Nanobody substitutions against a Simiduia lipoprotein-sorting protein

An arginine just past the end of a short, basic strand marks this site on the outer membrane lipoprotein-sorting protein from Simiduia. Beside the strand runs a helix with both acidic and nonpolar side chains. The binder is a 120-residue nanobody, numbered sequentially rather than by an antibody scheme. Nothing here is measured: all structures and outcomes come from computational prediction.

Target sequence: MATRMLFAALALVAAPTFASGLSQSEARALCDTQVSERQADQSDFKFRRNSMSDYRRGVYTFMYNYRAQSAGDTVSRKVKCVIEKDGGAIQTLEVEAGRWNF

Starting binder: EVQLVESGGGLVQPGGSLRLSCTTSTSSLRIFLMGWYRQAPGKQRELVASIFSNGQTRYADSMKGRFTISRDNARNTVFLEMNNLTTEDTAVYYCNALLDDRDDEYSNYWGQGTQVTVSS

Predicted structure:
């Protein structure tokens, strides 16, 4: 009865994750959104799906390219994003001119 | 070109509630991630809440329990229910969408913002 009022809480006390945290595509999407937030002088972001990716010990590492508009010009940038599978905390976000060659 | 249109902002007293809406100008079939961000005067823009196409949600720690994000895919709309508002919630609220584009790309768009003011 009280347990039923605690319904989902039975398994939730110990931070129940929905399956195991973020999928690779979900984690990548958070990286993309964070790039757009931090690069305030840019707009019309086009992030390439193709990337080098790695997953070790609960952390994704992505390396990928994007294009955007800056002051009326198209710019090309390369991204390295290191992001935790659980919770999506970004450990490293590097954005530099140029591109990765895959 | 995709546009995001926010609505539902305004003036509310402390303890009050507001519901923000964000509608895209194009099909939600391509929307992978939508979210709400806010920027208070003199502060950097910060995440409030986001929702993936599969319904999974994320919230900034300070908003947990007070704010609820949801989406209506049929109407290309995402909602933010804000309850128990305080003056610290005063900000311009922006909608953001990451679209799954057709040229092996994701496209990211920001709305123009809607003002939320919490004042007695």
């Amino acid at each position: 009865m009280a347990t039923r009022m605690l319904f989902a809480a039975l398994a939730l006390v110990a931070a129940p994750t929905f399956a195991s945290g973020l999928s690779q595509s979900e984690a990548r999407a958070l990286c993309d959104t964070q790039v757009s937030e931090r690069q305030a002088d840019q707009s019309d972001f086009k992030f390439r799906r193709n990337s080098m990716s790695d997953y070790r010990r609960g952390v994704y590492t992505f390396m990928y390219n994007y294009r955007a508009q800056s002051a009326g010009d198209t710019v090309s940038r390369k991204v390295k994003c290191v992001i935790e599978k659980d919770g999506g905390a970004i450990q490293t976000l590097e954005v530099e001119a140029g591109r990765w060659n895959f | 070109e995709v546009q995001l249109v926010e609505s539902g902002g305004g003036l509310v007293q402390p303890g009050g509630s507001l519901r923000l809406s964000c509608t895209t100008s194009t099909s939600s079939l391509r929307i992978f991630l939508m979210g709400w961000y806010r920027q208070a005067p003199g502060k950097q823009r910060e995440l409030v809440a986001s929702i993936f196409s599969n319904g999974q949600t994320r919230y900034a720690d300070s908003m947990k329990g007070r704010f609820t994000i949801s989406r209506d895919n049929a109407r290309n709309t995402v909602f933010l229910e804000m309850n128990n508002l305080t003056t610290e919630d005063t900000a311009v609220y922006y909608c953001n969408a990451l679209l799954d584009d057709r040229d092996d790309e994701y496209s990211n768009y920001w709305g123009q913002g809607t003002q939320v003011t919490v004042s007695s």

At the start, the binder's acidic CDR3 follows target residues F45 to R49, making backbone hydrogen bonds and salt bridges. CDR1, CDR2 and part of the framework meet the target helix between S25 and E37. Every substitution is made in the binder, on the running best.

Mutant 1. With N108D, the binder is predicted to grip the target less well than the starting design. In CDR3, N108 hydrogen-bonds to target S36, lies against F47 and pairs its backbone with F45. The mutant has no reliable placement on the target. Aspartate keeps the shape but adds a charge, which may be unwelcome near the acidic helix.

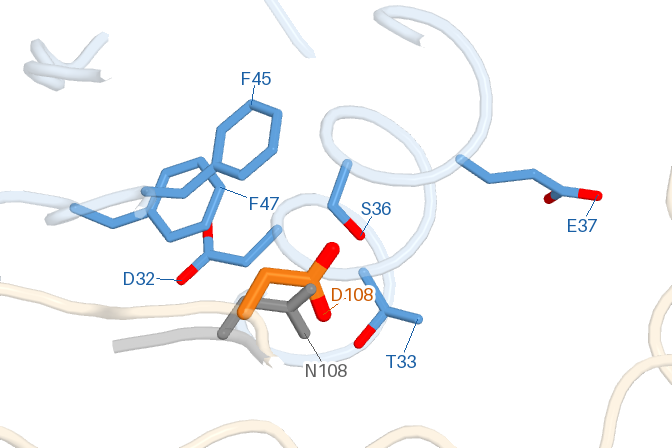
N108D laid onto the earlier design's pose near target S36, F45 and F47, with the old side chain gray, the new one orange and target residues blue. Each close-up shows one of several predicted models, with close polar atoms joined by dashes; only those that persist from model to model count as bonds in the text.

Mutant 2. N96A is likely a setback. N96, at the base of CDR3, only grazes target T33 and S36, yet the alanine mutant cannot be placed with confidence. Such faint contacts do not explain the loss; the asparagine may help support the loop.

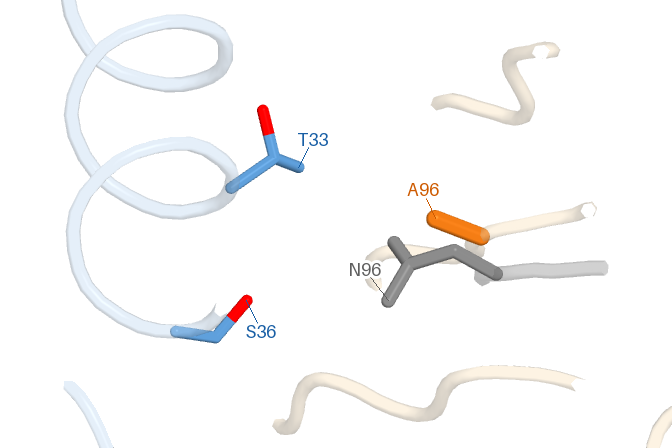
N96A with target T33 and S36.

Mutant 3. With N108S in place, binding is expected to increase. Serine keeps the hydrogen bond to target S36 but gives up the F47 contact and the backbone pairing with F45. Elsewhere, binder framework R45 comes against target E37. A small, neutral side chain may let the binder settle more comfortably along the helix. N108S enters the running best.

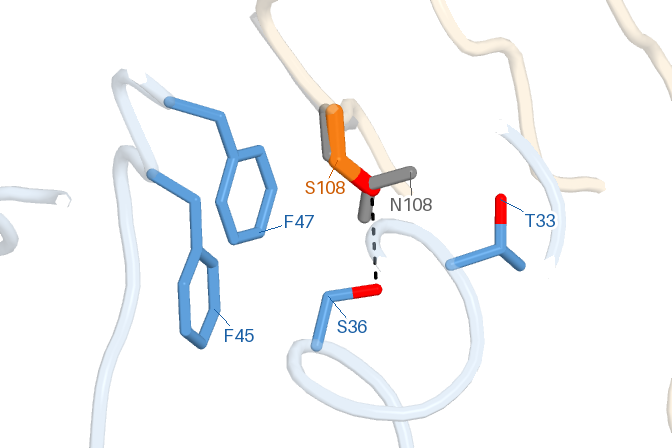
N108S with target T33, S36, F45 and F47.

Mutant 4. Prediction places F32L with Y106G below the running best. Binder F32, in CDR1, covers target S25, E26 and A29, while Y106, in CDR3, rests against R49 and pairs its backbone with F47. Two rings go at once, and the pose becomes uncertain. Lost surface contact or a looser CDR3 could be responsible.

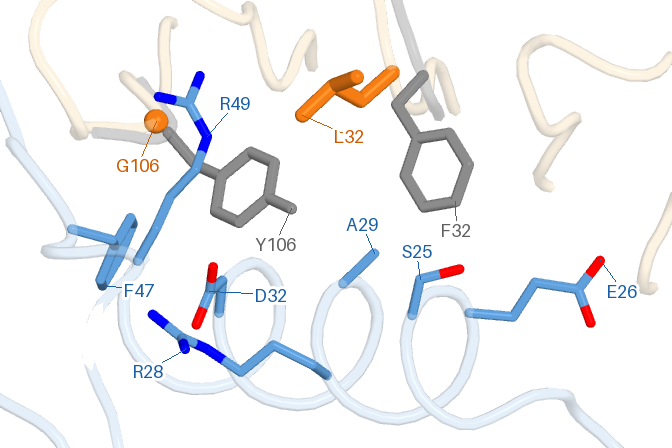
Y106G and F32L with target S25, E26, A29, F47 and R49.

Mutant 5. With N54L, Y106R and S107N, the modelled grip is much weaker, and no dependable pose emerges. Leucine cannot make the hydrogen bond from CDR2 residue N54 to target E26. Asparagine alters the CDR3 side chain that bonds to target K46, and arginine replaces the ring beside target R49. Their separate effects are unknown.

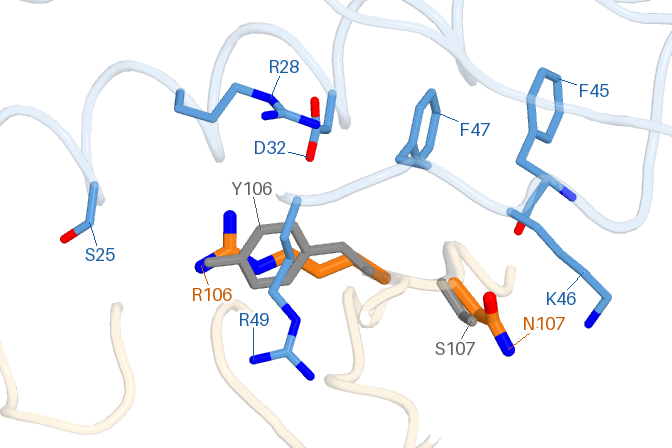
Y106R and S107N with target D32, K46, F47 and R49.

Mutant 6. D104Y, Y106D and S107T together are likely a large setback. Binder D104 holds target R49 through both backbone pairing and a salt bridge, and tyrosine cannot supply the charge. The other substitutions change the side chains facing target R49 and K46. The complex is no longer confidently modelled, perhaps because so much along the strand changes together.

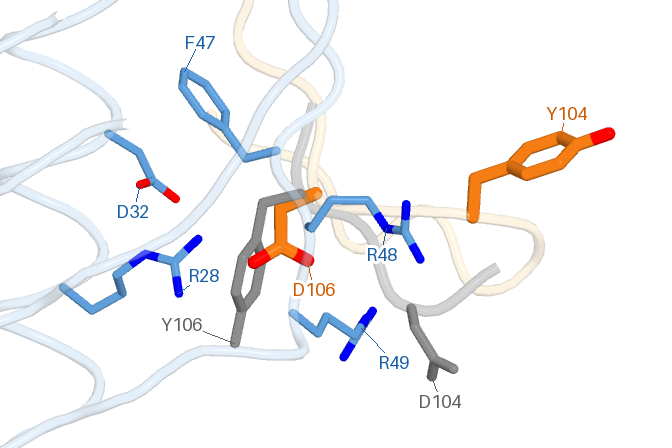
Y106D and D104Y with target D32, F47, R48 and R49.

Mutant 7. Once R58W is introduced, binding is expected to fall sharply. R58, in CDR2, lies against target L30 and hydrogen-bonds to the backbone of G87. The mutant finds no convincing pose. A broad, rigid indole may be too bulky between the target's helix and that loop.

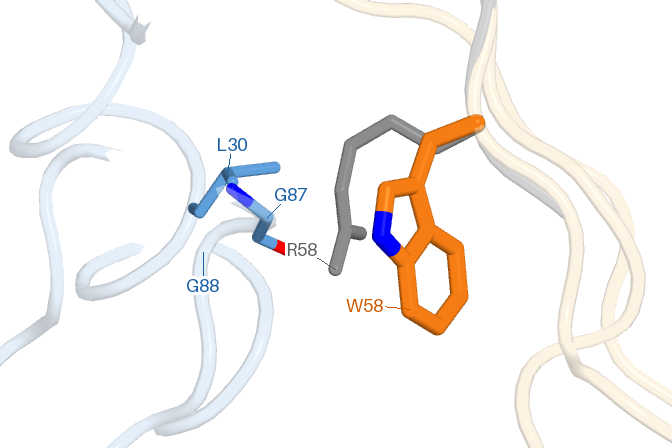
R58W laid onto the earlier design's pose near target L30, G87 and G88.

Mutant 8. F32W with Y106E is predicted to rank far below the running best, again without a trustworthy pose. Tryptophan enlarges the ring over target S25, E26 and A29. Glutamate might complement target R49, but it also brings negative charge toward target D32. Crowding and repulsion are both plausible, and the pair cannot distinguish them.

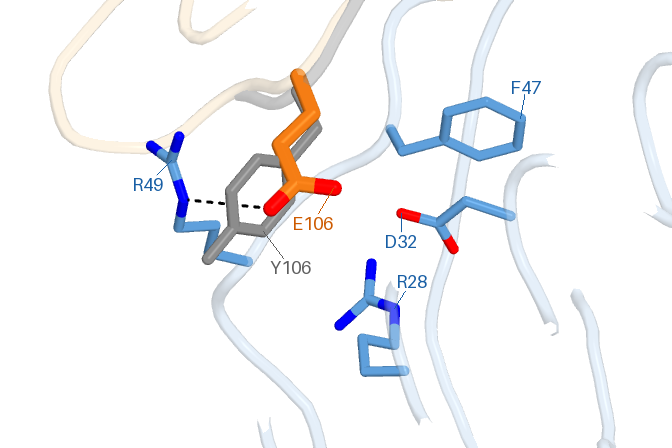
Y106E with target R28, D32, F47 and R49.

Mutant 9. With F32H, N54F and N96E, the binder is predicted to hold far less well. Histidine makes the ring over target A29 more polar, phenylalanine removes the hydrogen bond to target E26, and glutamate puts a charge near target T33 and S36. Any of these could underlie the uncertain placement.

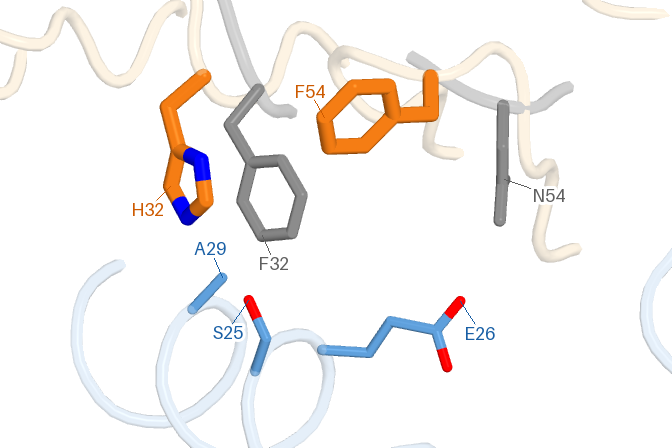
F32H and N54F with target S25, E26 and A29.

Mutant 10. R58V with Y106R is likely a large improvement. Valine gives up the hydrogen bond to target G87 and only brushes L22, L30 and G87. That bond is evidently dispensable here, which fits bulk being the trouble with tryptophan. R106 keeps the backbone pairing with target F47 but sits near the like-charged R49, and binder E105 and Y109 lose contacts with target K46. These contacts do not explain the gain. Both substitutions are carried forward, although Y106R fared poorly with different partners in mutant 5.

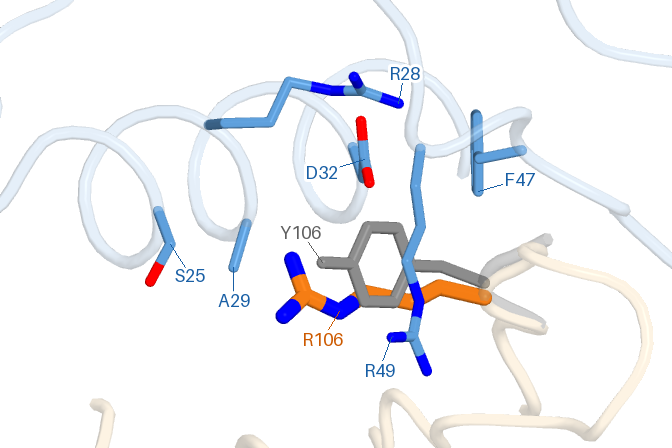
Y106R with target R28, D32, F47 and R49.

Mutant 11. When L33Y, Q56N and L98K are combined, binding is expected to drop steeply, and the pose is unresolved. Binder L33, in CDR1, touches target A29, and Q56, in CDR2, skims G21, L22 and E26. L98, in CDR3, nestles against target A29, D32 and F47. A larger ring at 33 or a charge at 98 could disturb this largely nonpolar patch.

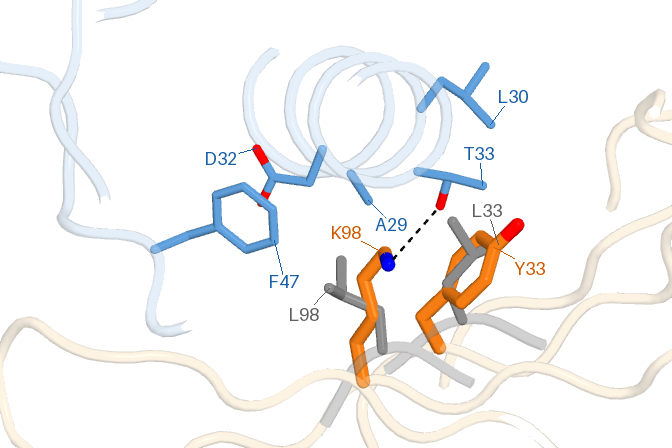
L98K and L33Y with target A29, D32, T33 and F47.

Mutant 12. Prediction puts L98K with D104A far below the running best. Binder D104 now holds target R49 only through its backbone, which alanine could in principle also do, but the mutant has no reliable pose. Lysine at 98 is shared with mutant 11 and is therefore a suspect, though it is never tested alone.

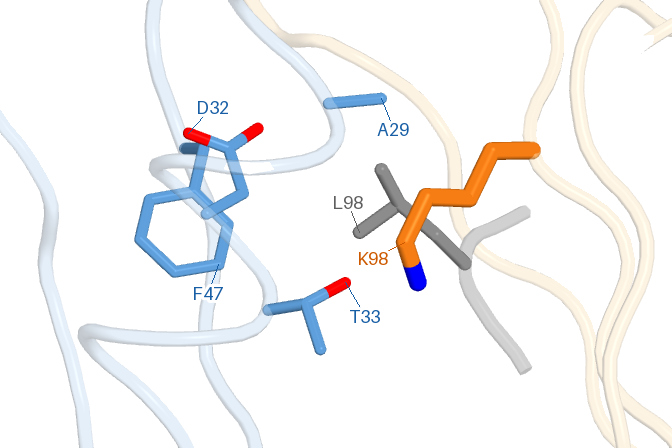
L98K with target A29, D32, T33 and F47.

Mutant 13. With D101S and S108D, the predicted grip weakens. In CDR3, D101 lightly touches target K46 and R49, whereas serine makes no lasting contact. D108 keeps the hydrogen bond to target S36. Binder Y37 trades close contact with target T33 for a hydrogen bond, and L98 moves against T33. The contacts give no clear cause, but as in mutant 1, aspartate at 108 accompanies a decline.

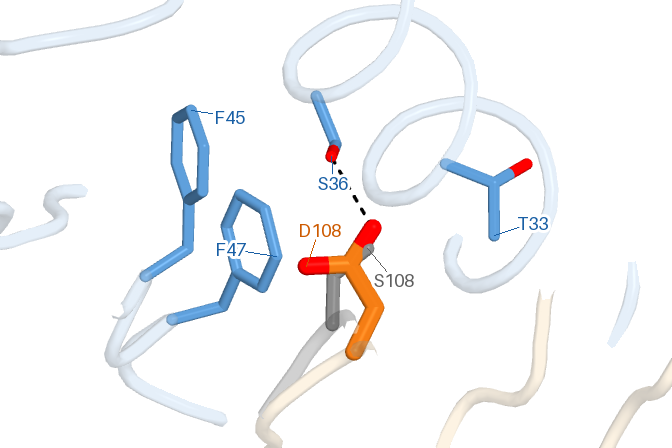
S108D with target T33, S36, F45 and F47.

Mutant 14. F32M with R106K is likely a major setback. Methionine only grazes target S25, losing the ring's coverage of E26 and A29. Lysine keeps the backbone pairing with target F47 and leans against that residue, while binder D104 regains its salt bridge with R49. The lost helix contact may outweigh these additions, or lysine may be a poor stand-in for arginine.

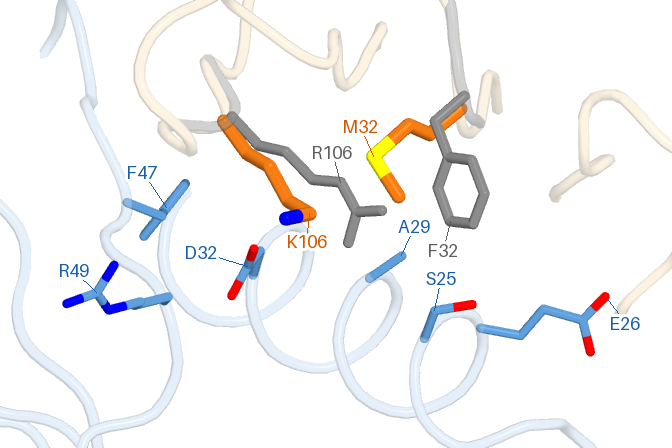
R106K and F32M with target S25, E26, A29, F47 and R49.

Mutant 15. Once R106F is made, binding is expected to decrease greatly. Phenylalanine preserves the backbone pairing with target F47 and lies against R49, removing the like-charge encounter. The contacts look better, so they do not account for the result. This single substitution shows that the prediction prefers arginine to phenylalanine here, possibly because target D32 is nearby.

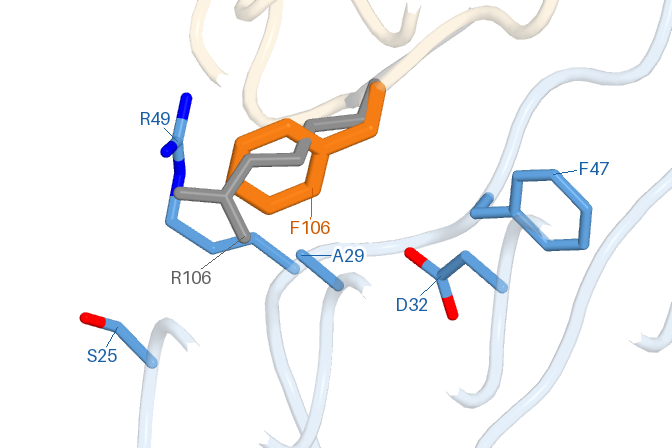
R106F with target A29, D32, F47 and R49.

Mutant 16. L98H is predicted to fall far below the running best. Histidine stays against target D32 and hydrogen-bonds to T33, but leaves A29 and F47. Binder S107 gains contact with target K46, while F52 loses L22, and both S108 and W110 lose their hydrogen bonds to S36. A polar ring seems unable to replace leucine between helix and strand, consistent with both L98K mutants.

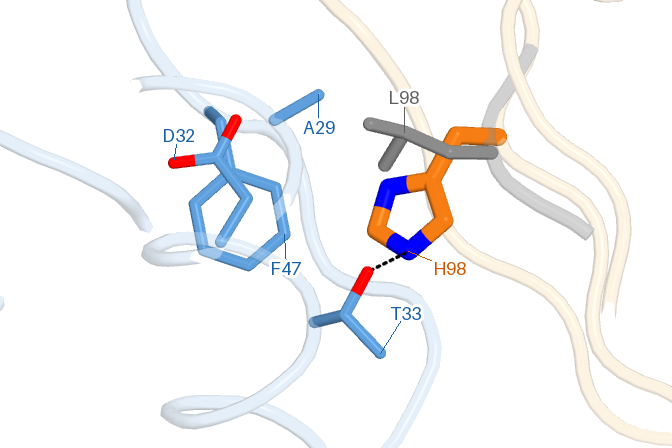
L98H with target A29, D32, T33 and F47.

Mutant 17. With L33A, Q56D and E105D, the binder is predicted to grip far better. Alanine withdraws from target A29, and D56 lies against target E26 despite their like charges. In CDR3, the shorter D105 keeps the salt bridge to target R48, loses the one to R67, and contacts K46 in place of F47. Binder V58 settles against target L22 and G87, and N96 hydrogen-bonds to T33. Meanwhile binder F32 and N54 lose their hold on target E26, and Y37 leaves E37. The binder may be reseating along the helix, but no single substitution can be credited. All three are kept.

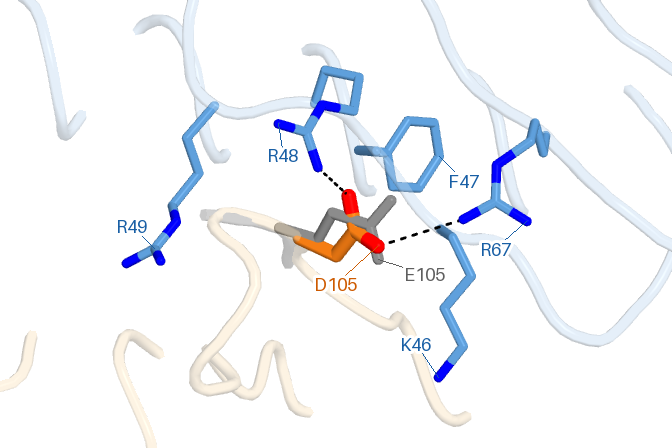
E105D with target K46, F47, R48, R49 and R67.

Mutant 17 is the best design overall, with a confidently modelled interface and far better predicted binding than the start. It carries L33A, Q56D, R58V, E105D, Y106R and N108S.

Final binder: EVQLVESGGGLVQPGGSLRLSCTTSTSSLRIFAMGWYRQAPGKQRELVASIFSNGDTVYADSMKGRFTISRDNARNTVFLEMNNLTTEDTAVYYCNALLDDRDDDRSSYWGQGTQVTVSS

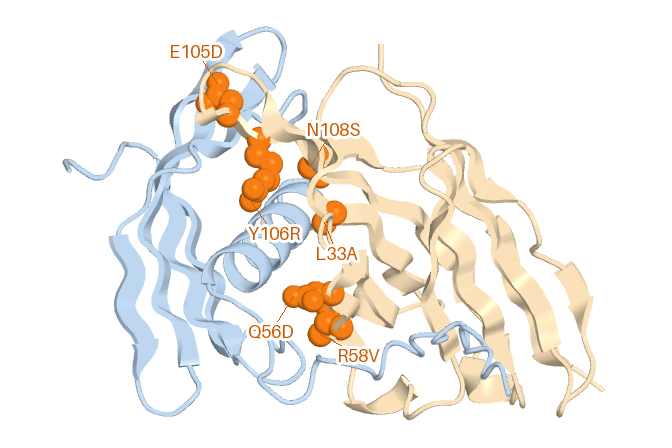
The final complex, with the target pale blue, the binder pale orange and side chains that differ from the start as orange spheres.

Against this target, the predictions favor an acidic CDR3 running along the basic strand. Binder D100 and D104 form salt bridges with target R49, and D105 with R48. Backbone pairing joins binder 104 to R49 and 106 to F47, while S107 hydrogen-bonds to K46. Position 106 is the exception to the acidic theme: the favored arginine forms a salt bridge with target D32 in the final model.

Along the target helix, the predictions favor leucine at binder 98 and phenylalanine at 32, both over A29, although 32 is only changed alongside other positions. Binder F52 and a compact V58 cover the region around target L22. Neutral polar side chains suit the other end, with N96 bonding to target T33 and S108 to S36, beside framework W110.

The predictions argue against a polar or charged residue at binder 98, tryptophan at 58, alanine at 96, phenylalanine at 106 and aspartate at 108. They also caution against judging by one contact, since the favored design gives up several hydrogen bonds and tolerates like charges near target E26 and R49.